Substitutions in a minibinder against a helix-turn-helix protein

The target is a helix-turn-helix type 11 domain-containing protein from Chloroflexota, or possibly one domain of it: MPYERAREIEQRFNRVVDILEKTRLNSKQLALELGTSRPTAQRIITELRIRGYKIRSVWDESGWGYELVGKRKTMGRYERH

The starting binder has 88 residues: MSEEELKKELKEIMKIIVMLYSLTIKAIEKGKKKLAIRYLYRFEFYIDQFDDYRIEAEKMNDKEFLKGLKRFKRKAMKELKELQRLLD

The site spans helices, strands and loops of the target. One part is polar, with N26, S27, Q42, T46 and the positively charged R38 and R49. The strands contribute S57 and the aromatic W59, W64 and Y66. The binder lays its second helix across both parts, while its third helix mainly meets the strands around target W59.

All structures and binding effects here are computed, and none are measured. Each candidate is made from the current lead, the best design so far, and compared with it.

The first candidate is F45L/I47Y, in the second helix. Binder F45 rests against target Q42, and I47 against target W59 and W64. Set against the starting design, its predicted binding is far worse. It yields no reliable bound structure, so contacts cannot explain the result, and neither substitution can be singled out.

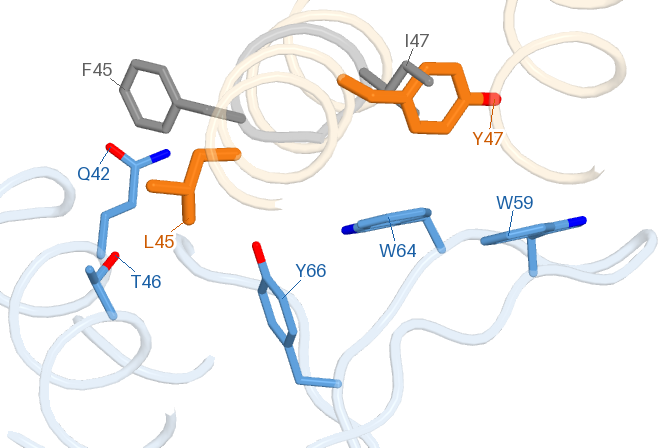
F45L/I47Y, with old side chains gray, new ones orange, and target Q42, T46, W59, W64 and Y66 blue. Throughout, dashed lines are the polar contacts of just the one model drawn; a bond that most other predictions lack is treated as absent in the text.

F45D replaces the ring lying on target Q42 with a short acid. With the starting design as the baseline, it raises predicted affinity. The aspartate still touches Q42 and adds a hydrogen bond to it through its backbone. A small acid probably suits this polar, arginine-flanked patch better than a hydrophobic ring does. This candidate becomes the current lead.

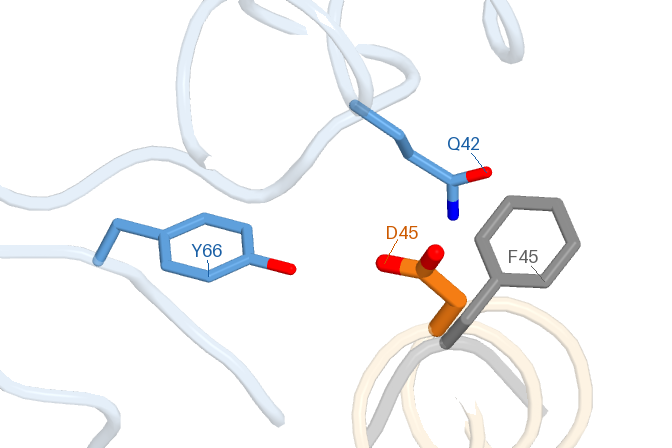
F45D beside target Q42 and Y66.

D48A removes a second-helix carboxylate. Binder D48 hydrogen bonds to target Y66 and to both backbone and side chain of target S27, forms a salt bridge with target R38, and touches target W64. If tested, D48A should come out far behind the current lead. The binder shifts, leaving alanine against target W59 and W64, with a backbone hydrogen bond to the latter. New links, including a salt bridge from binder D45 to target R49, apparently cannot replace the aspartate's polar network.

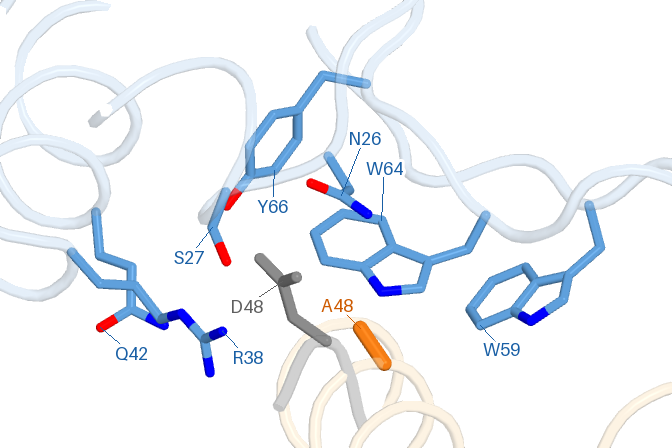
D48A among target N26, S27, R38, Q42, W59, W64 and Y66.

One turn along, D51S changes a residue that lies against target W59 and hydrogen bonds to it and to the backbone of target W64. Bearing this substitution, the binder is predicted to bind less strongly. Serine only grazes the two tryptophans and is probably too short to make those bonds.

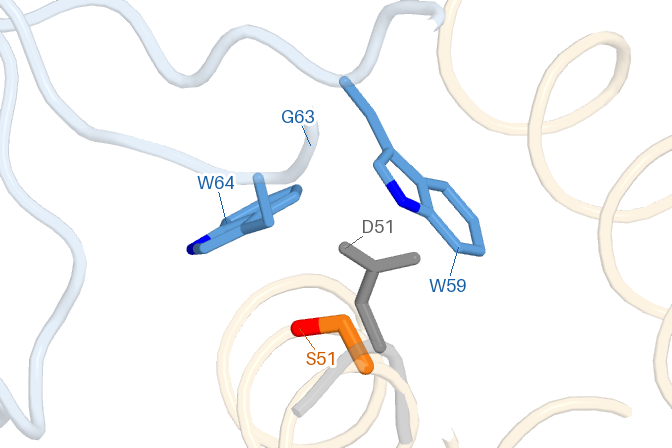
D51S with target W59, G63 and W64.

I47F puts an aromatic ring where isoleucine meets target W59 and W64. The result is a much weaker predicted hit than the current lead. Phenylalanine touches both tryptophans, but binder F50 loses its contact with W59, D51 its hydrogen bond to W59, and D48 its bond to the target S27 backbone. The added bulk seems to push its neighbors out of position.

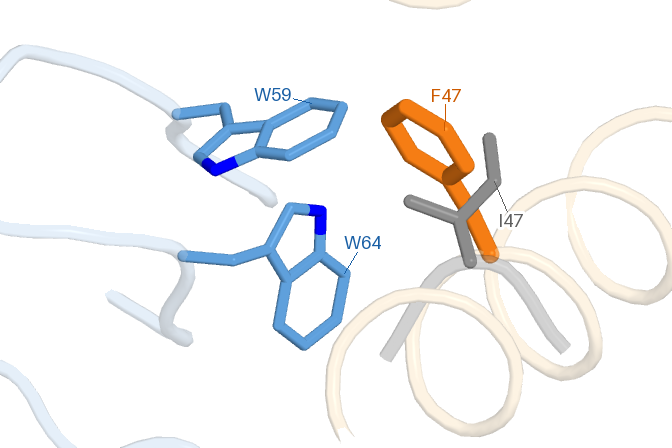
I47F next to target W59 and W64.

E44D shortens a second-helix acid that forms a salt bridge with target R49, hydrogen bonds to target S57 and leans on target W64. The variant's modelled grip is far looser than before. No dependable placement emerges. Since the charge is unchanged, glutamate's extra reach is the likely difference.

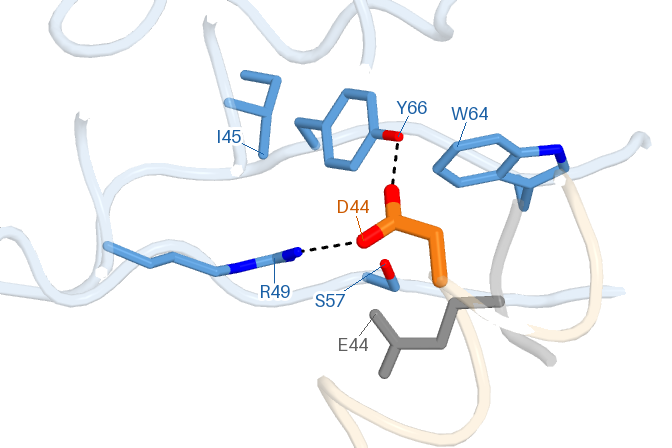
E44D with target I45, R49, S57, W64 and Y66.

Y41F takes the hydroxyl off a second-helix tyrosine lying against target T46 and R49. Compared with the current lead, its computed binding is much worse. The binder cannot be placed with confidence. A polar tip may be useful here, but the tyrosine shows no hydrogen bond to the target that would explain the drop.

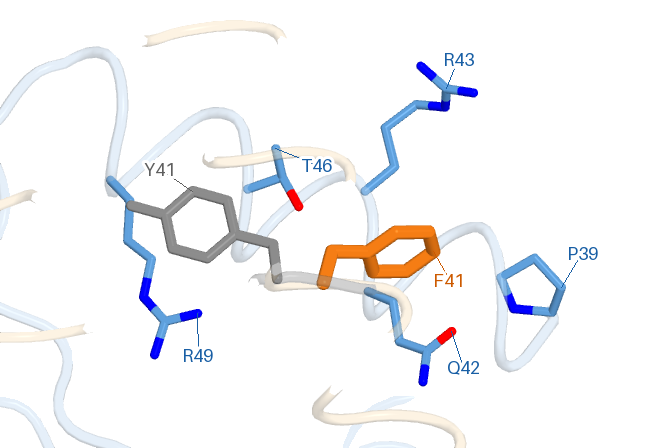
Y41F near target P39, Q42, R43, T46 and R49.

In the third helix, M77L/L80M exchanges two hydrophobic residues. Both touch target W59, and L80 also touches target W64. Relative to the current lead, the pair sharply lowers predicted affinity. L77 keeps its contact, but M80 reaches only W64, and binder D48 trades its hydrogen bond to target Y66 for one to W64. Shape appears to matter here as well as hydrophobicity, though either substitution could be responsible.

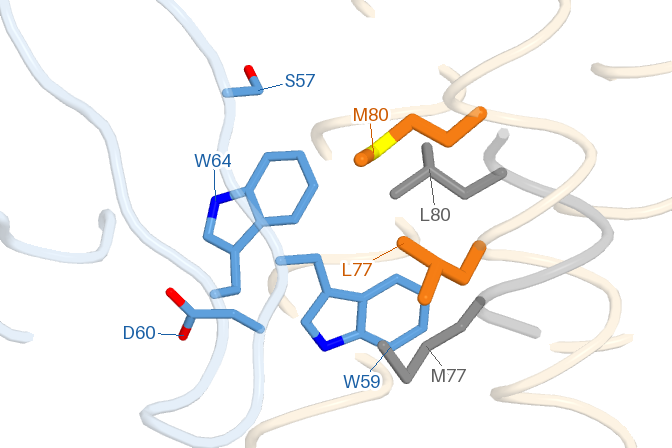
M77L/L80M with target S57, W59, D60 and W64.

I47M puts a longer, flexible chain in place of the isoleucine on target W59 and W64. In a test, it would be expected to trail the current lead by a wide margin. Methionine touches only W64, binder A76 and L80 come away from W59, and binder Q49 leaves target R38. As with phenylalanine, a longer side chain seems to disturb the surrounding fit.

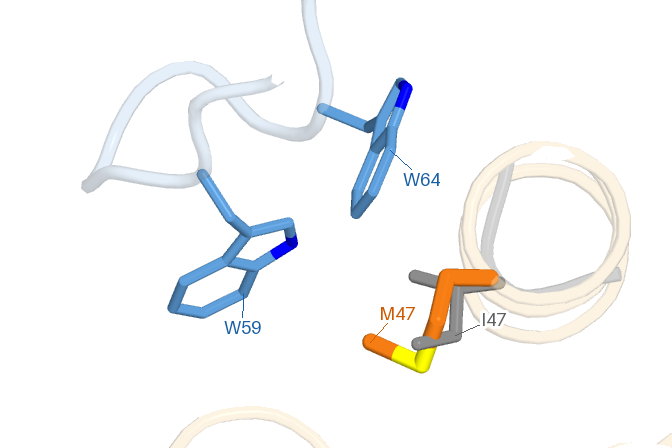
I47M beside target W59 and W64.

I47A/D51E shrinks the residue resting on target W59 and W64 and lengthens the acid that hydrogen bonds to both. With these substitutions, the binder is predicted to bind more strongly. Alanine still touches both tryptophans, while glutamate keeps the bond to W59 and lies along target W59, G63 and W64. Binder E44 and M77 settle against target S57 and D60 respectively, although D48 loses its bond to target Y66.

A smaller residue may let the helix seat more comfortably while the longer acid covers more surface, but the two effects cannot be separated. Both substitutions join F45D in the current lead.

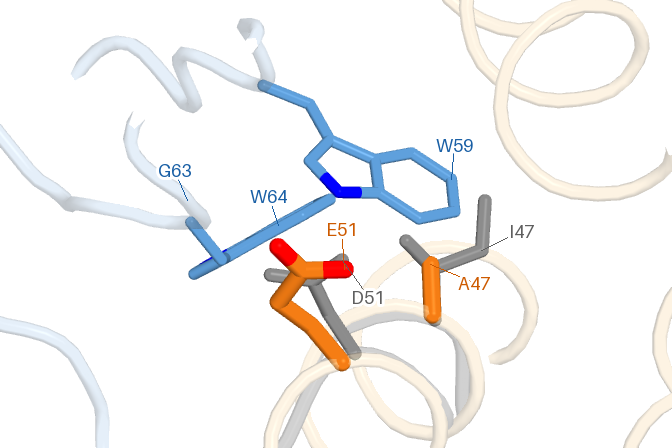
I47A/D51E with target W59, G63 and W64.

D48V/L80V replaces the acid linked to target S27 and R38, along with the leucine on target W59 and W64. This candidate is modelled as a far weaker hit than the current lead. V48 touches target W64 and Y66, and V80 only W64. Valine's side chain offers neither charge nor hydrogen bonds, a likely cost at 48, and the lost W59 contact at 80 may add to it.

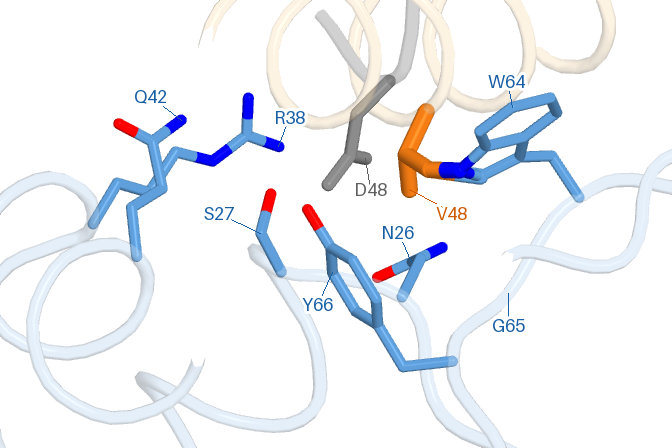
D48V among target N26, S27, R38, Q42, W64, G65 and Y66.

D45P/E51V changes the aspartate on target Q42 and the glutamate on target W59, G63 and W64. The predicted grip is much looser than before. Proline only brushes Q42, valine finds no lasting partner, and binder D48 loses its bond to the target S27 backbone. Proline may distort the helix, and valine lacks glutamate's reach and polarity. Either could outweigh the new contacts between binder E44 and target Y66.

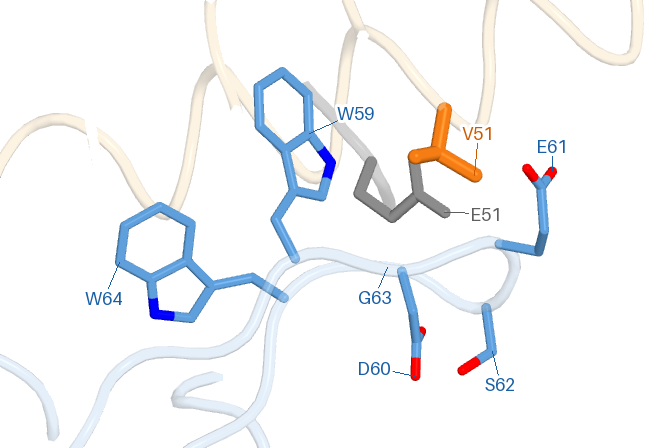
E51V with target W59, D60, E61, S62, G63 and W64.

K59S alters a lysine farther along the binder's second helix that has no stable contact with the target. Weighed against the current lead, its predicted binding is about equivalent, and it is not kept. Serine also stays clear of the target, which probably explains the tolerance. Binder D48 regains its bond to target Y66 without evident benefit.

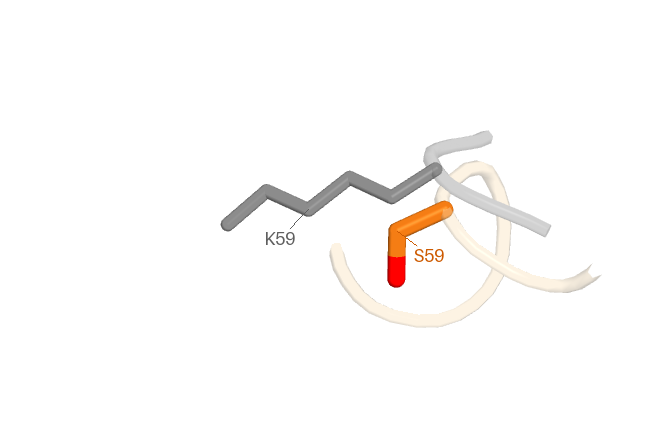
K59S, with no target residue near enough to draw.

F50Y/Q84T changes a second-helix ring on target W59 and a third-helix glutamine that hydrogen bonds to the target S57 backbone. The pair keeps predicted affinity near that of the current lead, which stays in place. Tyrosine skims W59, and threonine makes no consistent contact. The original contacts therefore look secondary.

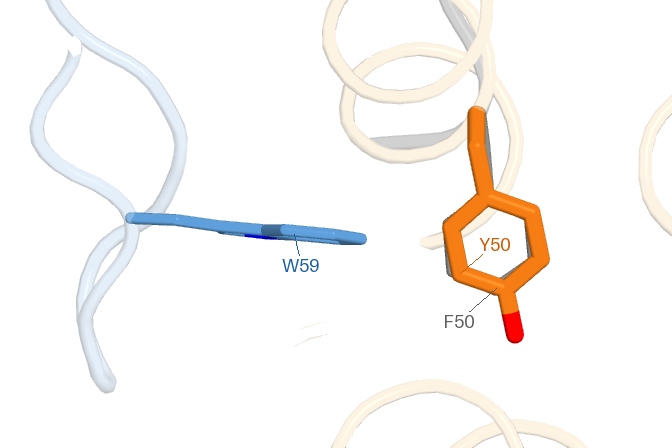
F50Y beside target W59.

V18T/Q49E combines a first-helix position that has no regular target partner with a second-helix glutamine that just reaches target R38. If tested, it should come out roughly level with the current lead, so it is not carried forward. Threonine stays off the interface, and glutamate remains at the fringe of R38. An opposite charge nearby seems to add little unless it engages the arginine closely.

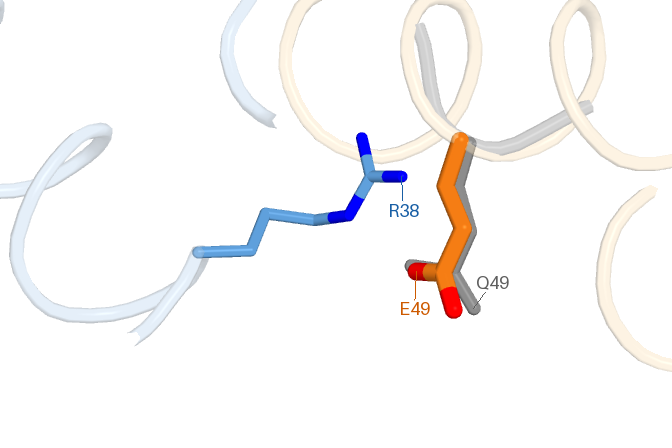
Q49E near target R38.

Y41F/A76I alters the tyrosine on target T46 and R49 and enlarges a third-helix alanine on target W59. Carrying both, the binder is expected to bind far less strongly. Phenylalanine keeps only R49. Isoleucine still meets W59, but binder E51 loses its hydrogen bond there, and binder K73 and M77 let go of target D60. Crowding at 76 is plausible, although Y41F alone was very costly in the previous lead.

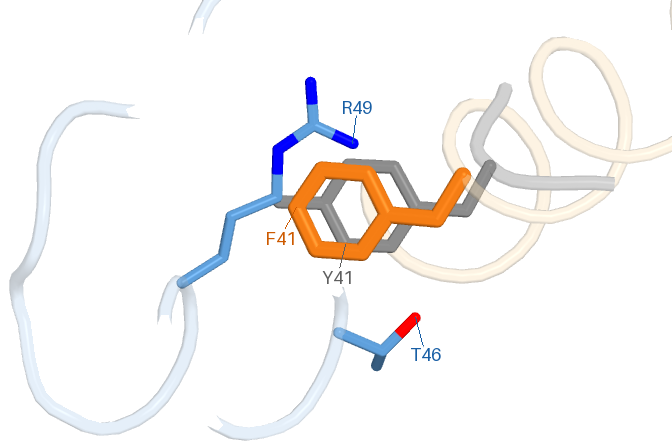
Y41F with target T46 and R49.

E44N/D52E changes two second-helix acids, which form salt bridges with target R49 and R38 respectively. The prediction is a much weaker hit than the current lead. Asparagine retains target S57 and W64 but loses the bridge to R49. E52 still pairs with R38, while binder D48 no longer does. Both losses may count, and the first agrees with the suggestion from E44D that position 44 needs a long acid.

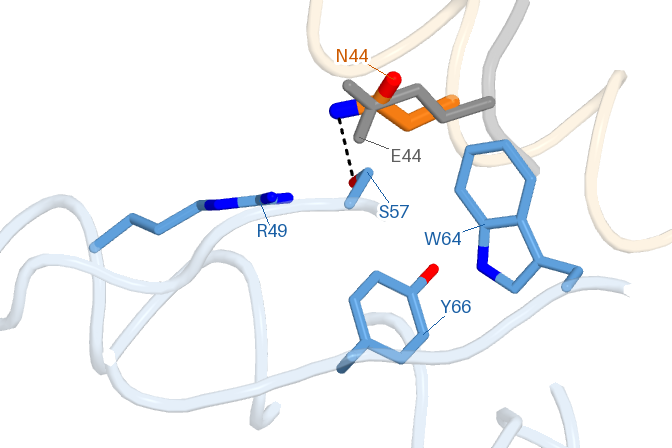
E44N with target R49, S57, W64 and Y66.

D48L/E51D makes the partner of target S27 and R38 hydrophobic and shortens the acid along target W59, G63 and W64. The computed grip is far looser than the current lead's. Leucine touches only W64, D51 holds only W59, and binder D45 loses its bond to target Q42. Position 48 is the likelier cause, since earlier leads carried D51 and every replacement of D48 has fared badly.

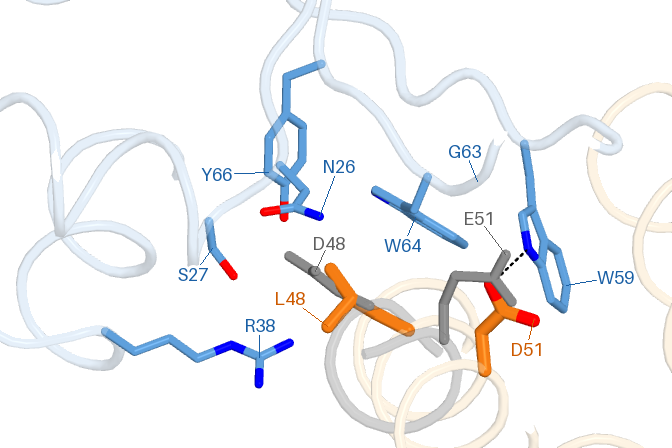
D48L/E51D among target N26, S27, R38, W59, G63, W64 and Y66.

Y41E/A47G puts an acid in place of the tyrosine on target T46 and R49, and removes the methyl group on target W59 and W64. Judged against the current lead, its predicted binding is about the same, and it is not adopted. Both new residues touch those partners only lightly. Binder D48 gains a hydrogen bond to W64, while D45 loses its bond to target Q42. Attraction between glutamate and the nearby R49 might offset the lost packing, though no salt bridge appears.

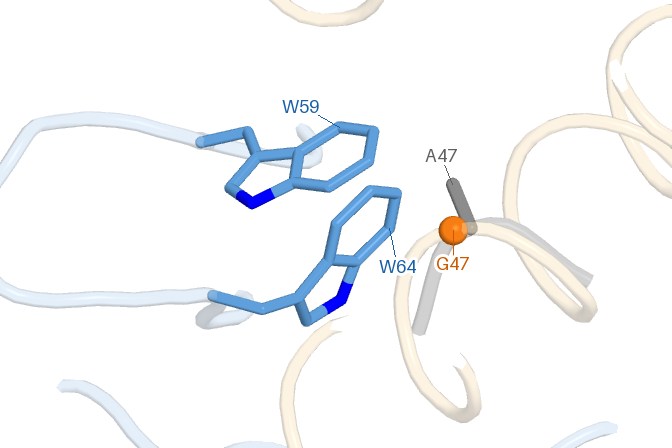
A47G beside target W59 and W64.

The best design overall is F45D/I47A/D51E, which has a confidently modelled interface and is predicted to bind far better than the start: MSEEELKKELKEIMKIIVMLYSLTIKAIEKGKKKLAIRYLYRFEDYADQFEDYRIEAEKMNDKEFLKGLKRFKRKAMKELKELQRLLD

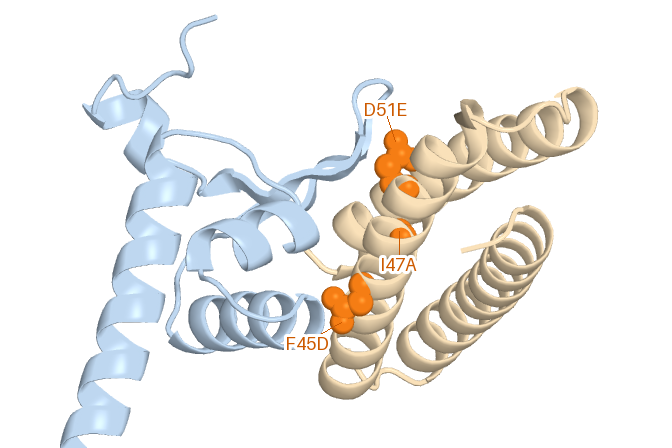
The final complex, with the target pale blue, the binder pale orange, and side chains that differ from the start as orange spheres.

For this target, the predictions favor a row of well-placed acids on the binder's second helix. The clearest preferences are glutamate at 44, reaching target R49 and S57, and aspartate at 48, joining target S27 and R38. Aspartate is preferred to phenylalanine at 45, beside target Q42. Position 51 favors an acid that hydrogen bonds to target W59, with glutamate paired with alanine at 47 the best combination seen. Binder D52 adds a salt bridge to R38.

Around target W59 and W64, the predictions favor a small residue at binder position 47, with A76, M77 and L80 retained on the third helix. Position 41 suits tyrosine, and tolerates glutamate when 47 is glycine. Positions 18, 49, 50, 59 and 84 accept the substitutions tried.

The predictions argue against long or aromatic residues at 47, hydrophobic ones at 48, shorter ones at 44, serine at 51 and phenylalanine at 41. Proline at 45 and valine at 51 are also suspect, though they were only tried together.